# Tuning a helical minibinder against a tail tube protein

The target is a tail tube protein, a building block of the tube in a phage-type tail. The binding site is made mostly of loops and strands, where exposed phenylalanines and leucines lie among acidic and polar side chains.

Target sequence: MDQFRLGVKGEGYAFFLPDSYNKDTKVIGGQMRRSISGKAKRDIITTKKVFSLGFTFLSADETAAIYEQFLKNIEDGKNLTFADDEGVEYTVMFANDSFGISDRQAADEVFWSGNINLEEV

The binder is a 65-residue miniprotein that meets this site with two helices.

Starting binder: SEIEEEIRLTRGYKRYLKENLKFVKRPEEKTSDPELKKELKRAARKIIRAYESKEKELEELEKQN

The two are predicted to dock like this:
Amino acid sequence: MDQFRLGVKGEGYAFFLPDSYNKDTKVIGGQMRRSISGKAKRDIITTKKVFSLGFTFLSADETAAIYEQFLKNIEDGKNLTFADDEGVEYTVMFANDSFGISDRQAADEVFWSGNINLEEV
Amino acid sequence: SEIEEEIRLTRGYKRYLKENLKFVKRPEEKTSDPELKKELKRAARKIIRAYESKEKELEELEKQN
Repeated sequence: MDQFRLGVKGEGYAFFLPDSYNKDTKVIGGQMRRSISGKAKRDIITTKKVFSLGFTFLSADETAAIYEQFLKNIEDGKNLTFADDEGVEYTVMFANDSFGISDRQAADEVFWSGNINLEEV
Repeated sequence: SEIEEEIRLTRGYKRYLKENLKFVKRPEEKTSDPELKKELKRAARKIIRAYESKEKELEELEKQN
């Protein structure tokens, strides 16, 4: 039900459990205007969800699985299905300019940490 | 068939959690850095709770199938 996953439908999923998760709503279009009375007004055209996922102790396998989805999105132009902890699926793309996850060494293990950002298509 | 897909995904996620727990527990047991050990214990507890939740969810799904 509520399990974090990211992947191309029919091609399998990367699974993960982020340390932090933020889902927000972005307004697309619409200009802020002021009426004659000075009140602010906005014409709403559409809204999109945006997602921020934070990680501290990613394994190499987790990182590779997520990176594969990054490449499918960025290089192959495939849209991704993202499911969050509420069981809701979204069609998304990476909003990062780069992958955003780098190595962290601790206790003779290599962990990966960082943040990925997704945006509803 | 929607229940069958949900079972497949839940089994996959459970397996992922079990492997992730192994990965976190090894350095937790070995490290002498008390702050790192504390961080890894916290990560392990989160994984355990998620795994136990998915165990129960899978049992319920299998009853419906």

Every complex described here is a computed model, and every binding outcome is a prediction rather than a measurement. Each mutant is built from the best design so far, the incumbent, and compared with it. Substitutions are always in the binder.

## 1. E39->K

E39->K, in helix 2, is predicted to be severely deleterious. The original glutamate rests against target F57 and forms a salt bridge with target R104. Lysine would turn that attraction into repulsion, a plausible cause, but the mutant cannot be placed reliably on the target, so its contacts are unknown. The starting design remains the incumbent.

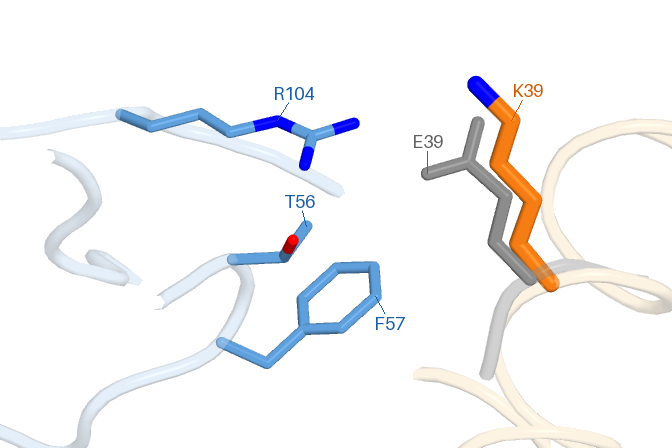
E39->K laid onto the earlier design's pose, with the old side chain in gray, the new one in orange, and target T56, F57 and R104 in blue. These views use one predicted model apiece and draw its polar contacts as dashes; the text goes by what most predictions agree on, which may be fewer bonds.

## 2. N20->H

With N20->H in helix 1, the modelled interaction gets stronger. Asparagine only grazes target F57 and E62, whereas histidine lies against E62 and hydrogen bonds to it. The larger ring probably brings a donor within reach of the carboxylate. This mutant becomes the incumbent.

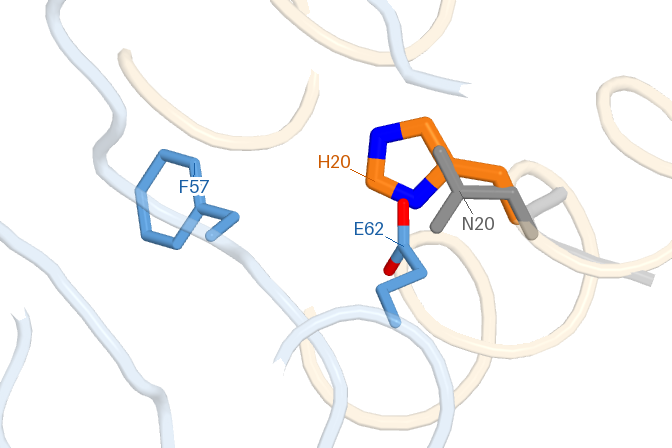
N20->H beside target F57 and E62.

## 3. Y13->F and A43->I

Combining Y13->F in helix 1 with A43->I in helix 2 gives a mutant that ranks far lower. Binder Y13 nestles among target Q3, F4, F15 and F16 and hydrogen bonds to the F16 backbone. Phenylalanine, lacking the hydroxyl, loses that bond and touches target D2, Q3 and F15.

Isoleucine keeps alanine's contact with target F57, but nearby binder L40 parts from target F111. The missing bond, crowding by the branched side chain, or both could be responsible. Neither substitution is kept.

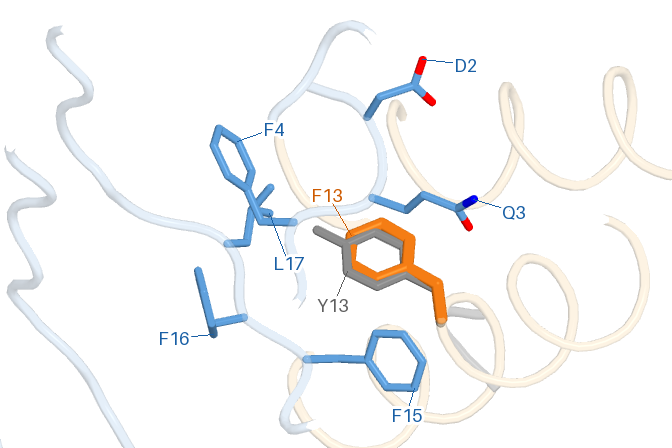
Y13->F among target D2, Q3, F4, F15, F16 and L17.

## 4. Y16->M

The helix 1 substitution Y16->M is predicted to be neutral. Tyrosine covers target F15 and F16 and hydrogen bonds to target E62 and the backbone of target L17. Methionine gives up the bonds but still covers the phenylalanines, while binder L9 gains contact with target F15. Nonpolar coverage may be what matters most here. The incumbent keeps Y16.

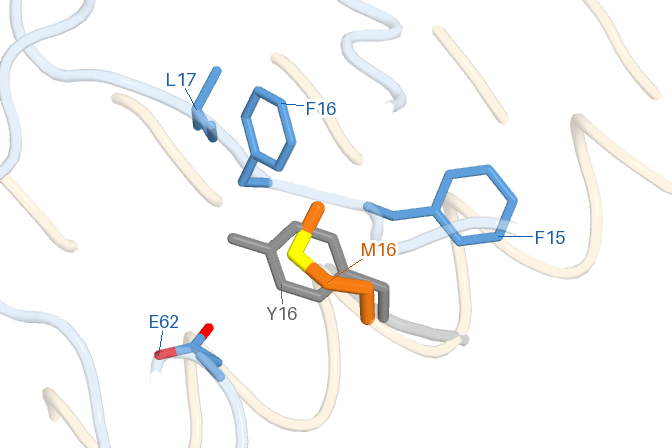
Y16->M with target F15, F16, L17 and E62.

## 5. L9->Y

L9->Y, early in helix 1, ranks worse and is dropped. Both side chains lie against target R5 and target Y13, so the contacts do not explain the decline. A rigid ring may simply fit less comfortably than leucine.

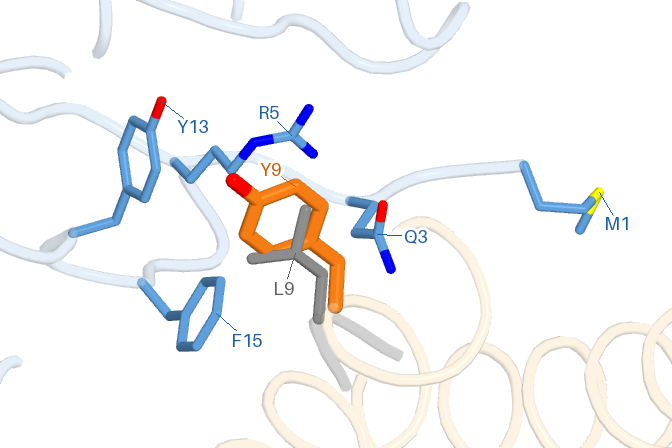
L9->Y near target M1, Q3, R5, Y13 and F15.

## 6. F23->L and I47->W

When F23->L in helix 1 joins I47->W in helix 2, the modelled interaction gets weaker. Binder F23 sits against target L58, S59 and F111, while the smaller leucine only brushes target S59, E109 and F111. Tryptophan makes fuller contact with target L17 than isoleucine does.

Elsewhere, binder H20 bonds to the backbone of target F57, and binder V24 and P27 reach target F111 and A106 respectively, but binder L40 loses target F111. Removing the phenyl ring may outweigh the gains, although the tryptophan could also be at fault. The incumbent stands.

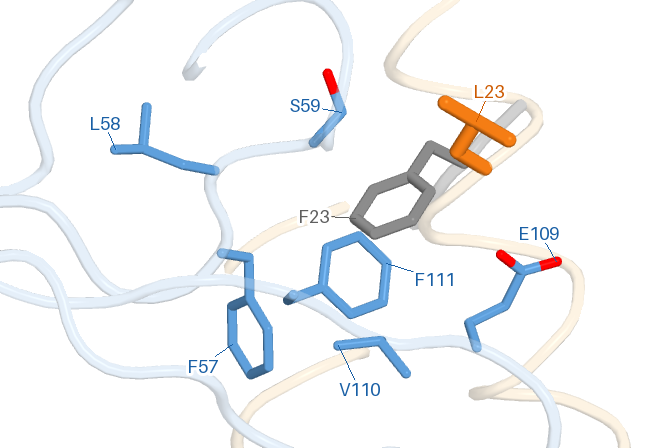
F23->L facing target F57, L58, S59, E109, V110 and F111.

## 7. P27->L and I47->T

P27->L in helix 1 and I47->T in helix 2 are together predicted to be beneficial. Leucine retains proline's contacts with target E109 and F111 and extends to target F57. Binder K30 gains a salt bridge with target E109, though binder L36 loses target A106 and binder L40 loses target F111. Threonine, like isoleucine, hardly reaches target L17.

Leucine offers more nonpolar surface and suits a helix better than proline, making it the likelier contributor, but neither change is tested alone. Both carry forward.

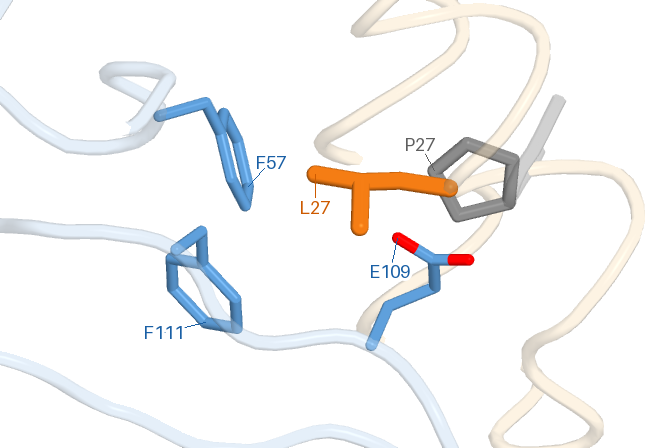
P27->L with target F57, E109 and F111.

## 8. T31->F

T31->F, in the loop between the helices, ranks about level with the incumbent. Threonine has no consistent partner, whereas phenylalanine reaches target A106, A107, E109 and F111. Meanwhile binder A43 loses contact with target F57, which may offset the added surface. The substitution is not adopted.

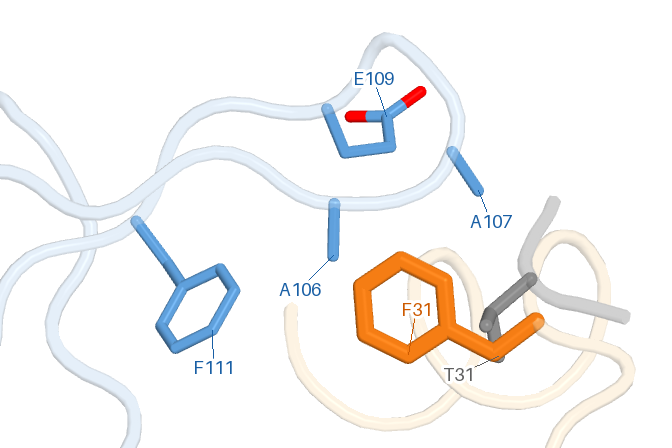
T31->F beside target A106, A107, E109 and F111.

## 9. A50->T

In helix 2, A50->T is predicted to be tolerated, without a clear gain. Threonine firms up alanine's faint contact with target L17, and binder T10 picks up a hydrogen bond to target Q3. These additions apparently count for little, and A50 stays.

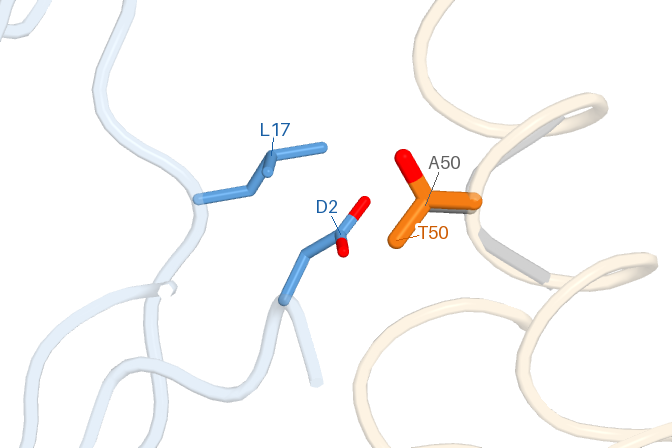
A50->T near target D2 and L17.

## 10. K46->Q and E57->Q

The helix 2 pair K46->Q and E57->Q leaves the modelled interaction about as strong as before. Binder Q46 still leans on target L17 but lacks lysine's hydrogen bond to the backbone of target P18. Binder Q57 removes a negative charge close to target D2 and only skims target M1. A lost bond and relieved repulsion might cancel, or both might be minor. The incumbent is unchanged.

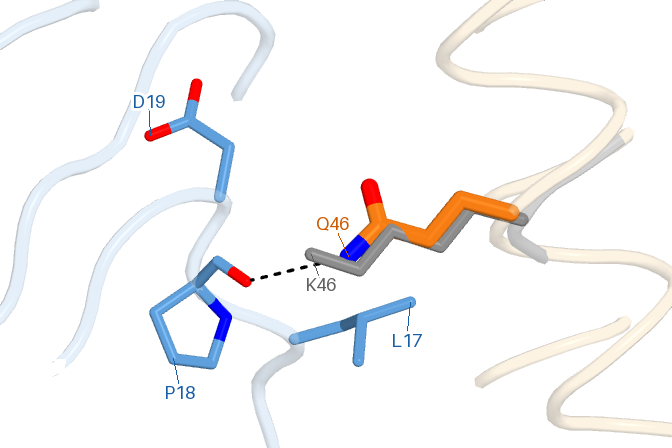
K46->Q alongside target L17, P18 and D19.

## 11. Y13->S and H20->S

Y13->S and H20->S, both in helix 1, are predicted to be highly damaging as a pair. In the incumbent, binder Y13 fits against target Q3, F4, F15 and F16 and bonds to the F16 backbone, while binder H20 bonds to target E62. Serine is probably too short for either job. The mutant has no dependable modelled placement, however, and the blame cannot be divided. It is discarded.

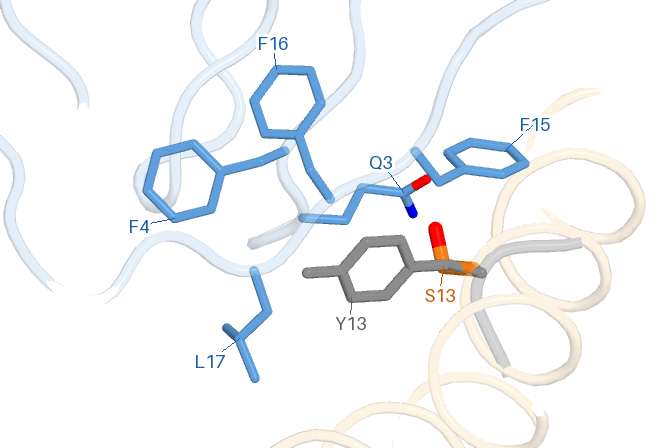
Y13->S laid onto the earlier design's pose, with target Q3, F4, F15, F16 and L17.

## 12. A43->S

A43->S in helix 2 is predicted to be neutral. Serine touches target F57 just as alanine does, and binder E57 gains contact with target M1. A small side chain seems sufficient here even when it is polar. The incumbent retains alanine.

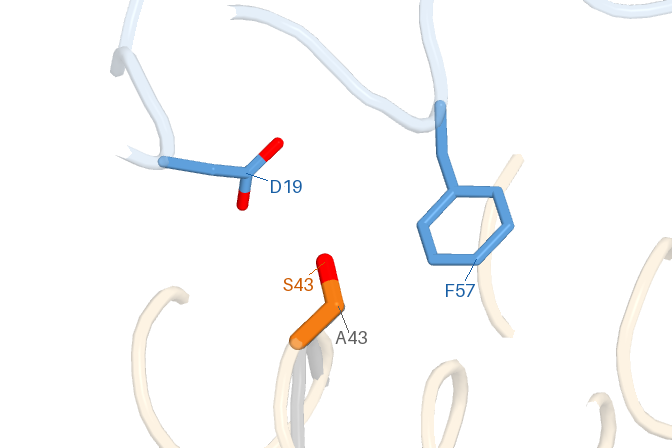
A43->S next to target D19 and F57.

## 13. K54->N and E57->Y

A mutant carrying K54->N and E57->Y, late in helix 2, ranks higher. Asparagine gives up lysine's salt bridge with target D2, keeps the hydrogen bond to that residue's backbone, and adds a bond to target Q3. Tyrosine removes the like charge near target D2 and settles against target M1.

New links also form from binder E6 to target R5 (a salt bridge), binder T10 to target Q3, and binder K46 to the backbone of target D19 (hydrogen bonds). A closer fit around the target's N-terminus may explain the gain, with the credit belonging to the pair. This is the new incumbent.

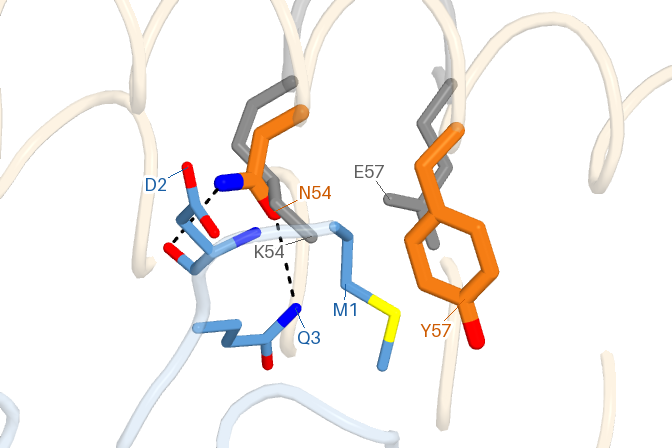
K54->N and E57->Y with target M1, D2 and Q3.

## 14. K30->N and A50->L

With K30->N at the end of helix 1 and A50->L in helix 2, the ranking hardly moves. Asparagine loses the salt bridge to target E109, while leucine touches target L17, as alanine now does. Binder Y16 gains contact with target L17, binder L17 loses it, and binder Y13 loosens from target D2 and F16. The salt bridge looks dispensable, unless leucine compensates for it. Neither change is carried forward.

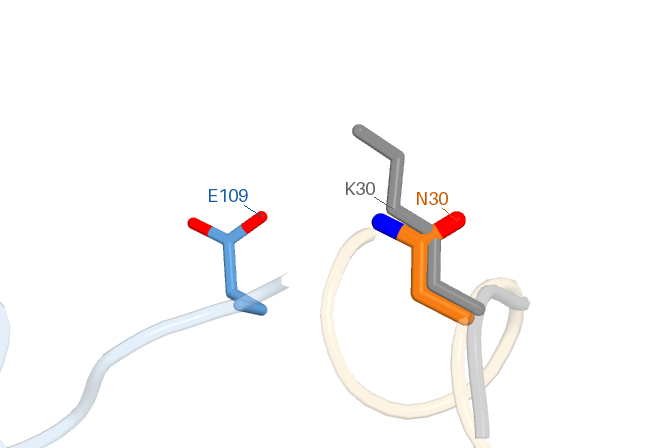
K30->N opposite target E109.

## 15. Y16->F and A43->S

Y16->F in helix 1 plus A43->S in helix 2 ranks about the same as the incumbent. Phenylalanine lacks tyrosine's hydrogen bonds but contacts target F15, F16, L17 and E62, and serine again meets target F57. As with methionine earlier, this suggests that binder position 16 depends more on hydrophobic bulk than on its hydroxyl. The incumbent holds.

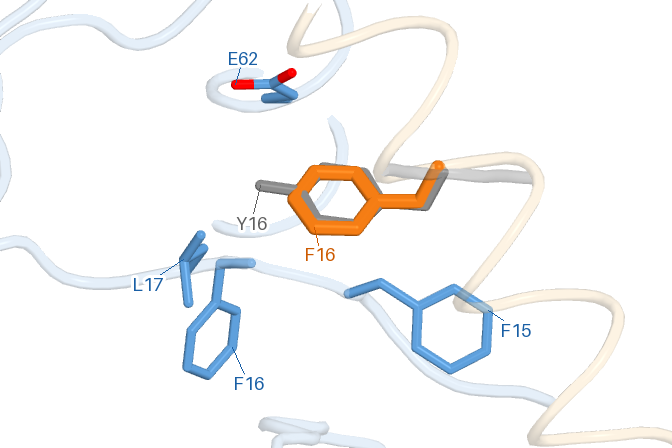
Y16->F among target F15, F16, L17 and E62.

## 16. Y57->L

Y57->L in helix 2 is predicted to be neutral. Leucine loses tyrosine's contact with target M1 and only just reaches target Q3, while binder Y13 slips away from target D2. The aromatic contact therefore seems unnecessary for the gain in mutant 13, which may owe more to binder N54, to removal of the glutamate, or to both. Y57 stays.

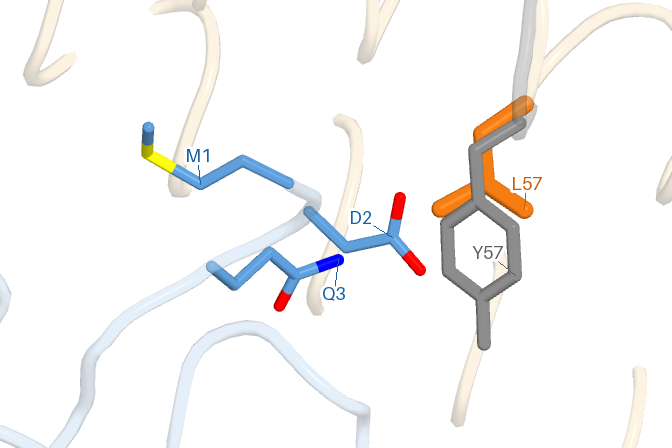
Y57->L near target M1, D2 and Q3.

## 17. F23->K

After F23->K in helix 1, the modelled interaction gets weaker. Phenylalanine contacts target L58, S59 and F111, but lysine keeps only S59. Binder H20 also sits less snugly against target E62, and binder L27 loses target F111. A flexible, charged side chain appears to be a poor replacement for a ring on this largely nonpolar patch. F23 is retained.

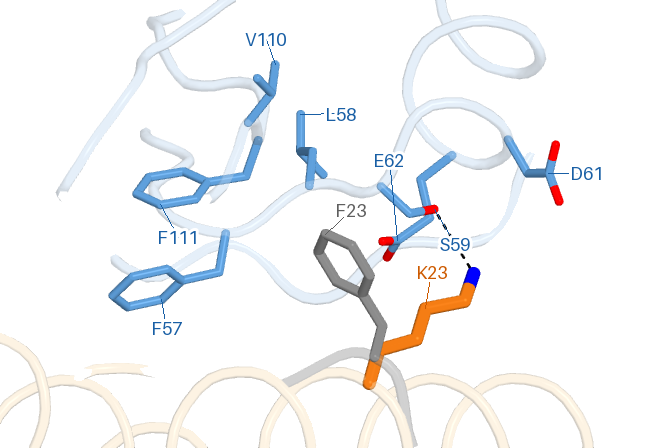
F23->K with target F57, L58, S59, D61, E62, V110 and F111.

## The final design

The best design is mutant 13, which carries N20->H, P27->L, I47->T, K54->N and E57->Y. It ranks far higher than the start, and its interface is predicted with confidence.

Final binder: SEIEEEIRLTRGYKRYLKEHLKFVKRLEEKTSDPELKKELKRAARKTIRAYESNEKYLEELEKQN

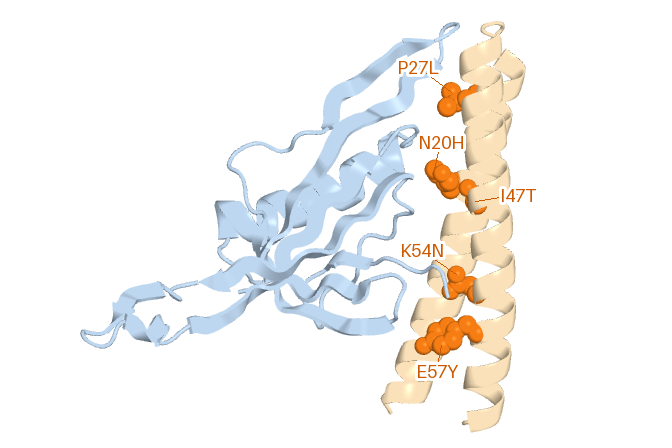
The final complex, with the target in pale blue, the binder in pale orange, and side chains that differ from the start as orange spheres.

## What this target wants

The predictions favor a binder that covers two hydrophobic patches. Around target F15, F16 and L17, they favor tyrosine at binder position 13, where it can bond to the target backbone, and a large hydrophobic residue at 16, where tyrosine, phenylalanine and methionine all serve. Nearby position 9 prefers leucine to tyrosine. Around target F57, L58 and F111, they favor binder F23, probably leucine at 27, and a small residue at 43, with binder L36 and L40 completing the cover.

Polar partners border these patches. The clearest predicted gain comes from binder H20 bonding to target E62. At the target's N-terminus, the favored combination is binder N54 with an uncharged tyrosine or leucine at 57. Binder position 39 strongly prefers glutamate to lysine, although its salt bridge with target R104 is absent from the final model.

The predictions argue against lysine at binder positions 23 or 39, against shrinking 13 and 20 together, and against pairing Y13->F with A43->I or F23->L with I47->W. They also give little reason to chase contact for its own sake, since larger side chains at binder positions 31 and 50 reach the target without improving predicted binding.